A surface crowded with lysine, arginine and glutamate poses a chemical problem: these side chains are comfortable in water, so a binder must repay the cost of burying them. The site here, on the sorbose-specific phosphotransferase enzyme IIB component from the Terrabacteria group, mixes such residues with a few hydrophobic ones and glycine-containing loops. Every structure and change in binding below is a prediction, not a measurement.

Target: MKHILVTRIDDRLIHGQVVTAWIKQYPINKILIIDNELSRNKLMGRIYKAAAPVGIEVVIMDQEMAEGFLKEDPGPKENLMILVKVPQVLEKLIGSGISIDKIILGGMGAKPGRKTFNKNVSANEEETGCFKRIIEGGVEIYYQLVPNDKEVNIRKMLS

Starting antibody Fv: VH: EVQLVESGGGLVQPGGSLRLSCAASGFTSSNSDIHWVRQAPGKGLEWVAYIFTVNGKTSYADSVKGRFTISADTSKNTAYLQMNSLRAEDTAVYYCARWVILGGTGKMYWGQGTLVTVSS VL: DIQMTQSPSSLSASVGDRVTITCRASQSIDFLLAWYQQKPGKAPKLLIYSADTLASGVPSRFSGSRSGTDFTLTISSLQPEDFATYYCQQRFSKPWTFGQGTKVEIK

Predicted structure:
């Protein structure tokens, strides 16, 4: 099993100083982005890889490849941040046997069919169902933009 | 096929010890939450203990705290409940249970239960 | 500890009846309530999680609802296999307490 230091949902993926703040807090040297559409888009893939801070490798995988990759033993000093746009990706990882104890919800923007919960978080019924199933399995989910913010357990937001 | 099987129940004297096992088959080794729930004869359900194997966090009911220890061996797909300083009120059927996510839905699996009798 | 007060303690009903069982929490538990069915000599079976969501393989005649700290399990048309004892459980904070149970008997 790979060493996963941070698991984060943010529909903007790598943006601004938010990712930098997380990398300063944890000894992360690799960001794994899991997104089926992005994994097939070479142009956008190069853009996200170029947005990475110096010394950080960005790898983009589809769901199936990521499940296999995460089950492997870690490389030397390999410390991962998992970054996804939606909770369904993480639900599938957990259901496939990937060890995740905590999820950080950074942002999910407004879309048709999503209900707004705060300025950075909107979710539809399918996404809310994913959160509830993950929580029922003992995984904690906190809303937190940057590491210095107070963690807010999302079960209060879903009430 | 997913299955949980409890074992290790039996008759024990007050103050004695017993170790229950919950063997899993058909689960992935990283299905992470494990519960023990007991039911005294003719009574309702009582939650006893919990372990989340990803981080090793444990929790216990006040009635068993300090006497019972939950643990897991993920290499054997088995959870344990070590019960020390047993009392008559610990007499119950002991179940283990696990939550599983199944393709956009969830299910809780239970074992058949194992009877623990604490009597002189 | 959060107390879960379940009512009624027992009821008699006929096949085809609509059955309603209630569970009240002594404090807010958000959506974190489960409903279980248990038949004599068998392990419990999860029916409803997160107050209103059917577990895998549970018939649609079962439903759950919430109003504040009051939770309701409904069986829309009772079937012969539904004669059992039903429990609620809160999963908001430990200890994760159960209600005392409701026995549903054939009339």
């Amino acid at each position: 099993m790979k060493h996963i230091l941070v698991t984060r949902i943010d529909d903007r993926l790598i943006h601004g100083q938010v990712v930098t703040a997380w990398i300063k807090q944890y000894p992360i040297n690799k960001i794994l982005i899991i997104d089926n559409e992005l994994s097939r888009n070479k142009l956008m893939g190069r853009i996200y890889k170029a947005a990475a801070p110096v010394g950080i490798e960005v790898v983009i995988m589809d769901q199936e490849m990521a499940e296999g990759f995460l089950k492997e033993d870690p490389g030397p000093k390999e410390n991962l941040m998992i970054l996804v746009k939606v909770p369904q990706v993480l639900e599938k990882l957990i259901g496939s046997g990937i060890s995740i104890d905590k999820i950080i919800l950074g942002g999910m923007g407004a879309k048709p069919g999503r209900k707004t919960f705060n300025k950075n978080v909107s979710a539809n019924e399918e996404e809310t169902g994913c959160f509830k199933r993950i929580i029922e399995g003992g995984v904690e989910i906190y809303y937190q933009l940057v590491p210095n913010d107070k963690e807010v357990n999302i079960r209060k937001m879903l009430s | 096929e997913v299955q949980l099987v409890e074992s290790g129940g039996g008759l024990v004297q007050p103050g004695g010890s017993l170790r229950l096992s919950c063997a899993a088959s058909g689960f992935t080794s990283s299905n992470s939450d494990i519960h023990w729930v007991r039911q005294a004869p003719g009574k309702g359900l009582e939650w006893v203990a919990y372990i989340f194997t990803v981080n090793g966090k444990t929790s216990y009911a006040d009635s068993v705290k300090g006497r019972f220890t939950i643990s897991a061996d993920t290499s054997k797909n088995t959870a344990y409940l070590q019960m020390n300083s047993l009392r008559a009120e610990d007499t119950a059927v002991y179940y283990c249970a696990r939550w599983v996510i199944l393709g956009g839905t969830g299910k809780m699996y239970w074992g058949q239960g194992t009877l623990v009798t604490v009597s002189s | 500890d959060i107390q879960m007060t379940q009512s009624p303690s027992s009821l008699s009903a006929s096949v085809g009846d609509r059955v309603t069982i209630t569970c009240r929490a002594s404090q807010s538990i958000d959506f974190l309530l489960a409903w279980y069915q248990q038949k004599p000599g068998k392990a419990p079976k999860l029916l409803i999680y997160s107050a209103d969501t059917l577990a895998s393989g549970v018939p649609s005649r079962f439903s759950g609802s919430r109003s504040g700290t009051d939770f309701t399990l409904t069986i829309s048309s009772l079937q012969p296999e539904d004669f059992a004892t039903y429990y609620c459980q809160q999963r908001f904070s430990k200890p994760w307490t159960f209600g005392q149970g409701t026995k549903v008997e054939i009339k």

Numbering is sequential along each chain. Binder residues are marked VH or VL, and unmarked residues belong to the target. Each mutant is made from, and compared with, the reference: the best design so far.

## Mutant 1: VH 50 and 55

Problem: In CDR-H2, VH Y50 grazes G138 and VH N55 rests against D101. What does VH Y50F + VH N55T do?

Solution: Predicted affinity decreases sharply, and no reliable pose emerges. The lost hydroxyl or the branched threonine may disturb the loop, but their effects cannot be separated.

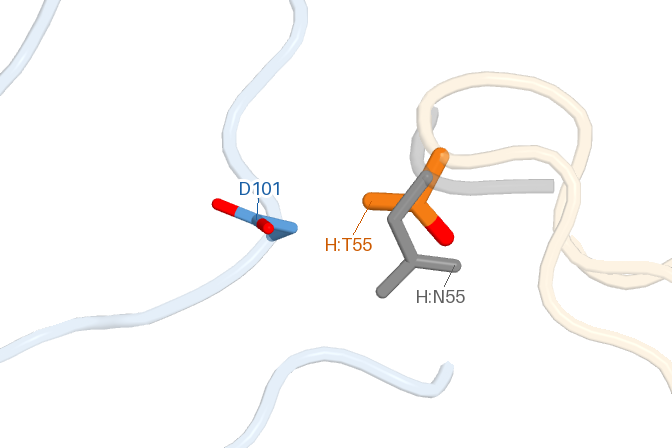
VH N55T near D101, with the mutant laid onto the reference pose; in close-ups, old side chains are gray, new ones orange and target residues blue. Each close-up shows one of several predicted models, with close polar atoms joined by dashes; only those that persist from model to model count as bonds in the text.

## Mutant 2: VL 30

Problem: VL D30 in CDR-L1 only just reaches R155, K156 and S159. How does VL D30E fare?

Solution: It is predicted to bind better and becomes the reference. VL E30 lies against all of those residues. The extra methylene probably brings the acid within comfortable reach of this basic patch.

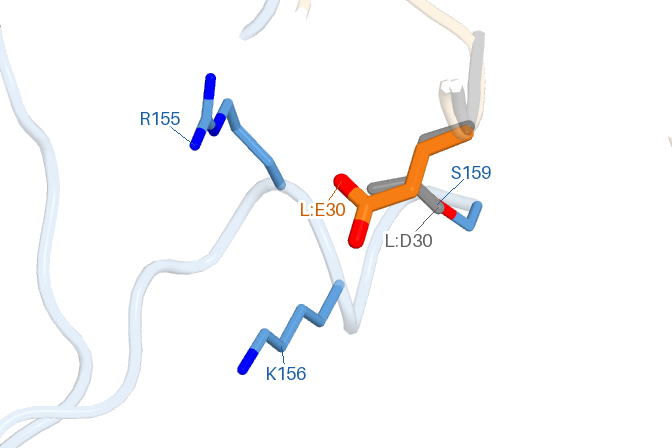
VL D30E beside R155, K156 and S159.

## Mutant 3: VL 31 and 92

Problem: VL F31 sits against K132, R155 and L158, while VL F92 in CDR-L3 contacts R155 and hydrogen-bonds to it through the backbone. What follows from VL F31V + VL F92Q?

Solution: Predicted binding is much weaker. The antibody docks differently, with VL V31 at N36 and VL Q92 hydrogen-bonded to K92. Removing both rings plausibly strips the cover from the hydrocarbon stem of R155.

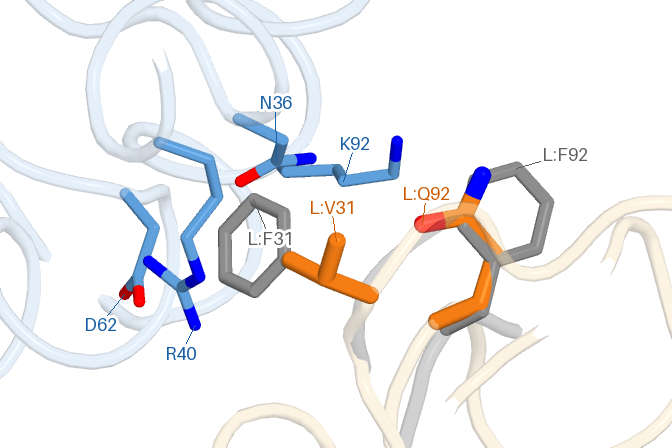
VL F31V + VL F92Q with N36, R40, D62 and K92, the reference laid onto the new pose.

## Mutant 4: VH 106 and VL 92

Problem: VH G106 in CDR-H3 brushes R133, and VL F92 lies against R155. What about VH G106A + VL F92Y?

Solution: Predicted affinity increases, and both edits enter the reference. VH A106 now meets R133, while VL Y92 preserves the R155 contact and backbone hydrogen bond. VH W99 and VH I101 stop packing against R133, as does VL Y49 against E136. The added methyl may fill a gap, or the hydroxyl may suit the polar surroundings; neither edit is tested alone.

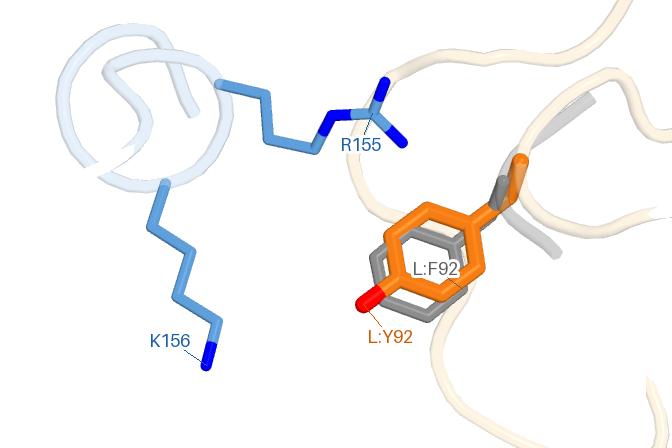
VL F92Y beside R155 and K156.

## Mutant 5: VL 94

Problem: VL K94 in CDR-L3 has no lasting contact with the target. What is the effect of VL K94G?

Solution: The mutant underperforms badly in silico and adopts another pose. VL G94 makes no lasting contact either, so contacts do not explain the loss. Glycine may loosen the loop carrying VL R91 and VL Y92.

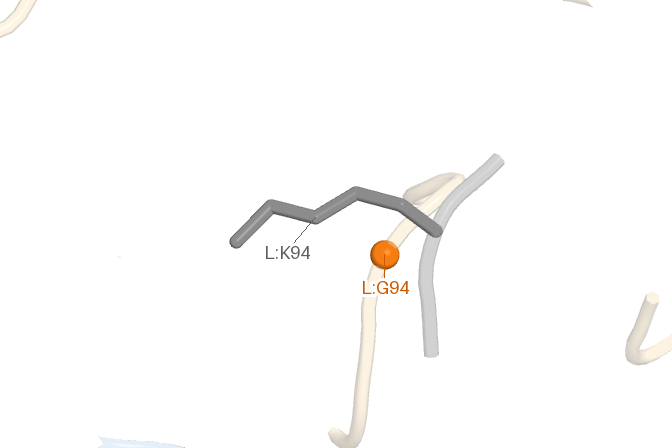
VL K94G, with the reference laid onto the new pose and no target residue close enough to draw.

## Mutant 6: VL 31 and 92

Problem: VL F31 nestles among K132, I135, R155 and L158, and VL Y92 adjoins R155. How does VL F31Y + VL Y92E compare?

Solution: Predicted affinity is far lower. In a different pose, VL Y31 meets R40 and VL E92 forms a salt bridge with K92. The original site may disfavor a hydroxyl near I135 and L158, or need a ring beside R155 more than a complementary charge.

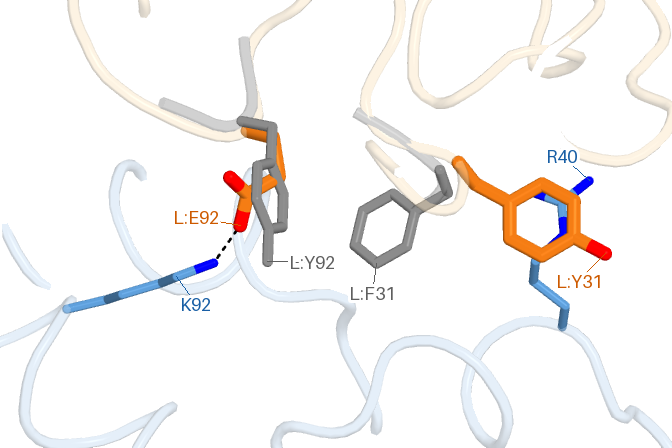
VL F31Y + VL Y92E with R40 and K92, the reference laid onto the new pose.

## Mutant 7: VL 31 and 91

Problem: VL F31 covers I135 and L158, while VL R91 forms a salt bridge with E136 and a hydrogen bond to its backbone. What does VL F31D + VL R91Y do?

Solution: It is predicted to bind far worse, with no dependable pose. Aspartate would put charge against hydrophobic residues, and tyrosine cannot form the salt bridge. Either could be responsible.

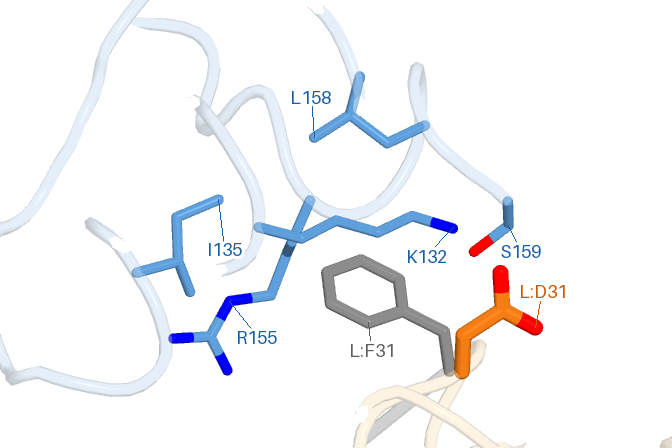
VL F31D near K132, I135, R155, L158 and S159, the mutant laid onto the reference pose.

## Mutant 8: VH 107

Problem: VH K107 in CDR-H3 makes no persistent target contact. How does VH K107S fare?

Solution: Predicted affinity is essentially unchanged, so the reference stays. Serine also remains clear of the target, suggesting that this charge contributes little.

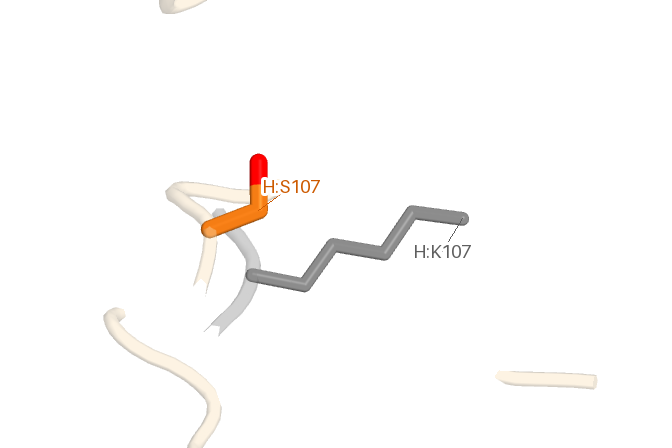
VH K107S, with no target residue close enough to draw.

## Mutant 9: VL 30 and 32

Problem: VL E30 touches K156 and hydrogen-bonds to S159, while VL L32 lies against E136 and R155. What follows from VL E30Q + VL L32I?

Solution: Predicted affinity decreases steeply. The pose shifts, with VL Q30 hydrogen-bonding to N36 and VL I32 meeting Q63 and E64. Losing the charge or moving the side-chain branch may spoil the fit of CDR-L1.

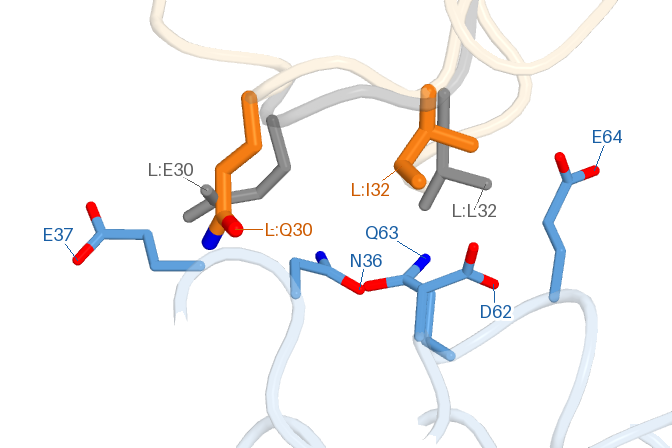
VL E30Q + VL L32I with N36, E37, D62, Q63 and E64, the reference laid onto the new pose.

## Mutant 10: VH 33

Problem: VH D33 in CDR-H1 skims E136 and G137. What is the effect of VH D33N?

Solution: Predicted binding holds level, and the edit is not kept. VH N33 and VH N31 gain hydrogen bonds to the backbones of G137 and G97, respectively, but VL R91 loses its bond to the E136 backbone. These changes may cancel.

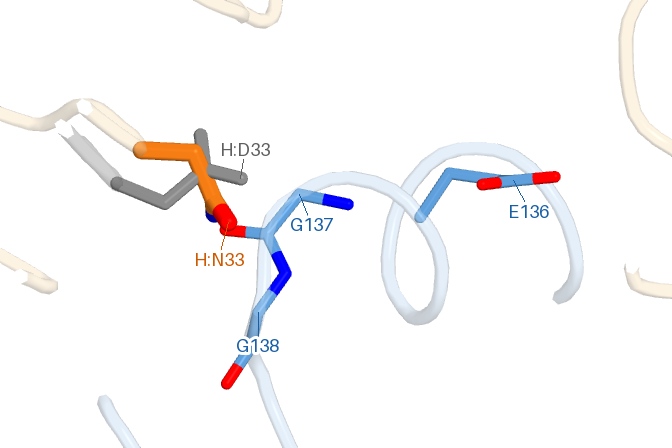
VH D33N beside E136, G137 and G138.

## Mutant 11: VL 32 and 91

Problem: VL L32 contacts E136 and R155, and VL R91 pairs with E136. What about VL L32W + VL R91E?

Solution: Predicted binding is much weaker, and no pose is convincing. Glutamate would likely repel E136, and tryptophan may be too bulky.

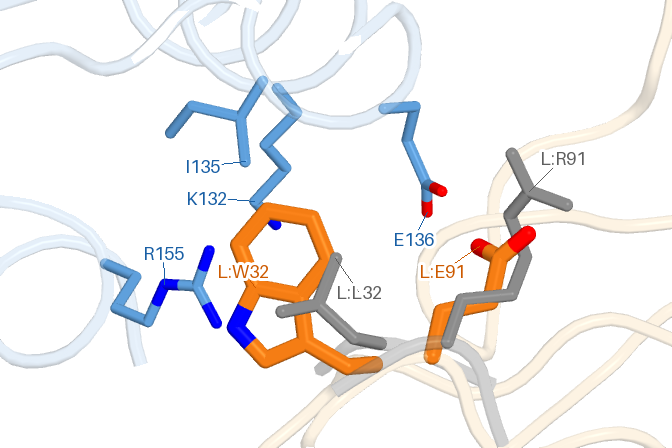
VL L32W + VL R91E near K132, I135, E136 and R155, the mutant laid onto the reference pose.

## Mutant 12: VH 52 and VL 31

Problem: VH F52 rests on D101 and G138, and VL F31 on K132, I135, R155 and L158. How does VH F52L + VL F31M compare?

Solution: It underperforms heavily in silico, without a trustworthy pose. Both replacements are hydrophobic, so a flat ring may matter at one or both positions.

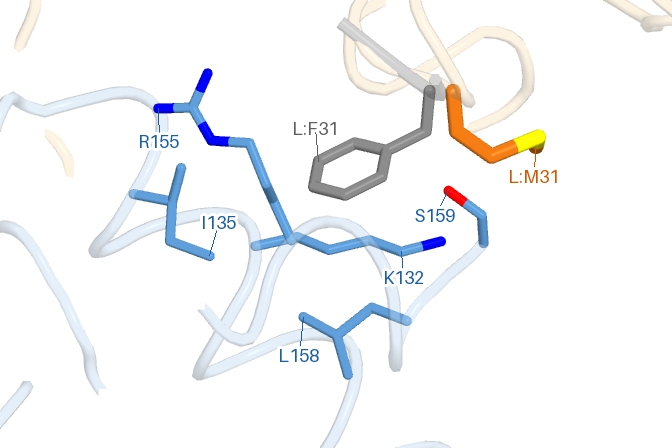
VL F31M near K132, I135, R155, L158 and S159, the mutant laid onto the reference pose.

## Mutant 13: VH 105

Problem: VH T105 in CDR-H3 lightly touches E91 and R133. What does VH T105S do?

Solution: Predicted affinity is about the same, and the reference stands. Serine still grazes R133, so the methyl appears dispensable.

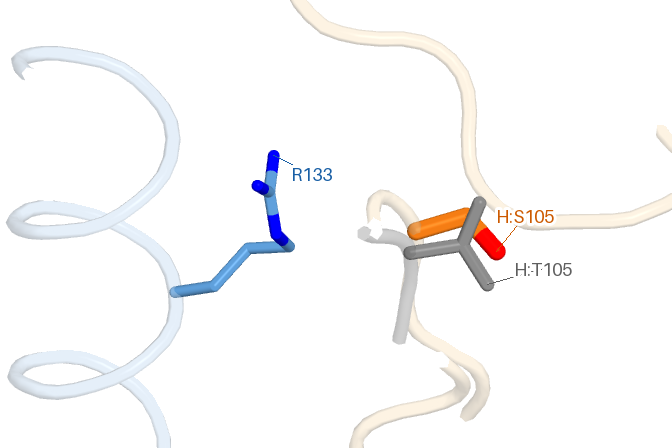
VH T105S beside R133.

## Mutant 14: VH 32

Problem: VH S32 in CDR-H1 has no sustained target contact. How does VH S32A fare?

Solution: Predicted binding is comparable, and the edit is not adopted. Alanine stays off the target too. Elsewhere, VH N31 hydrogen-bonds to the G97 backbone, VH F52 reaches V139 and VH I101 regains R133, apparently without net benefit.

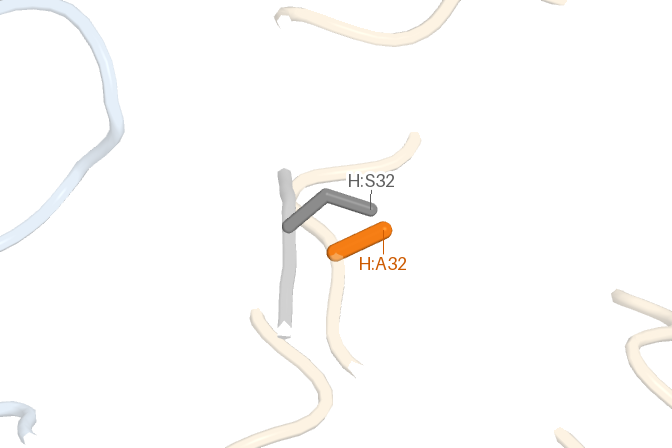
VH S32A, with no target residue close enough to draw.

## What the target wants

The best design is mutant 4, carrying VH G106A + VL D30E + VL F92Y. It has a confidently modelled interface and is predicted to bind far better than the start.

Final design: VH: EVQLVESGGGLVQPGGSLRLSCAASGFTSSNSDIHWVRQAPGKGLEWVAYIFTVNGKTSYADSVKGRFTISADTSKNTAYLQMNSLRAEDTAVYYCARWVILGGTAKMYWGQGTLVTVSS VL: DIQMTQSPSSLSASVGDRVTITCRASQSIEFLLAWYQQKPGKAPKLLIYSADTLASGVPSRFSGSRSGTDFTLTISSLQPEDFATYYCQQRYSKPWTFGQGTKVEIK

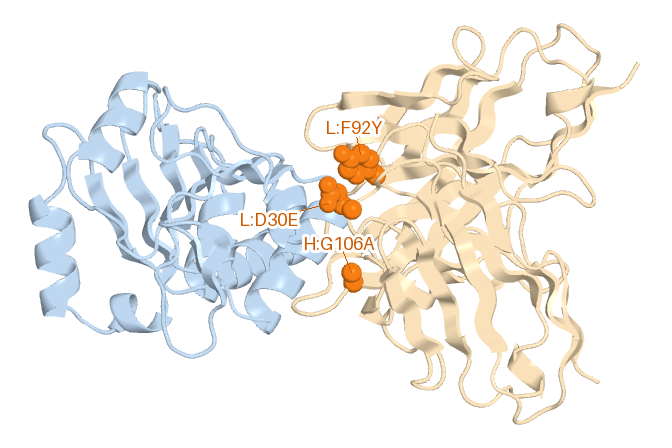
The final complex, with the target pale blue, the binder pale orange and side chains that differ from the start as orange spheres.

Around the target's C-terminus, the predictions favor glutamate at VL 30 reaching K156 and S159, phenylalanine at VL 31 covering I135 and L158, leucine at VL 32, and an aromatic ring at VL 92 against R155. E136 is met by the positive charge of VL R91 and by hydrogen bonds from VL S50.

On the VH side, the favored design sets VH F52, VH V54 and VH N55 around D101, and hydrophobic VH I101 against E91, I94 and I134. R133 is held by hydrogen bonds from VH W99 and VH G104, with the small VH A106 alongside. VH 32, 33, 105 and 107 tolerate the substitutions tried.

The predictions argue against removing the interface rings, replacing VL R91 or putting glycine at VL 94, though only the last is tested alone. They also show that new contacts need not mean stronger predicted binding.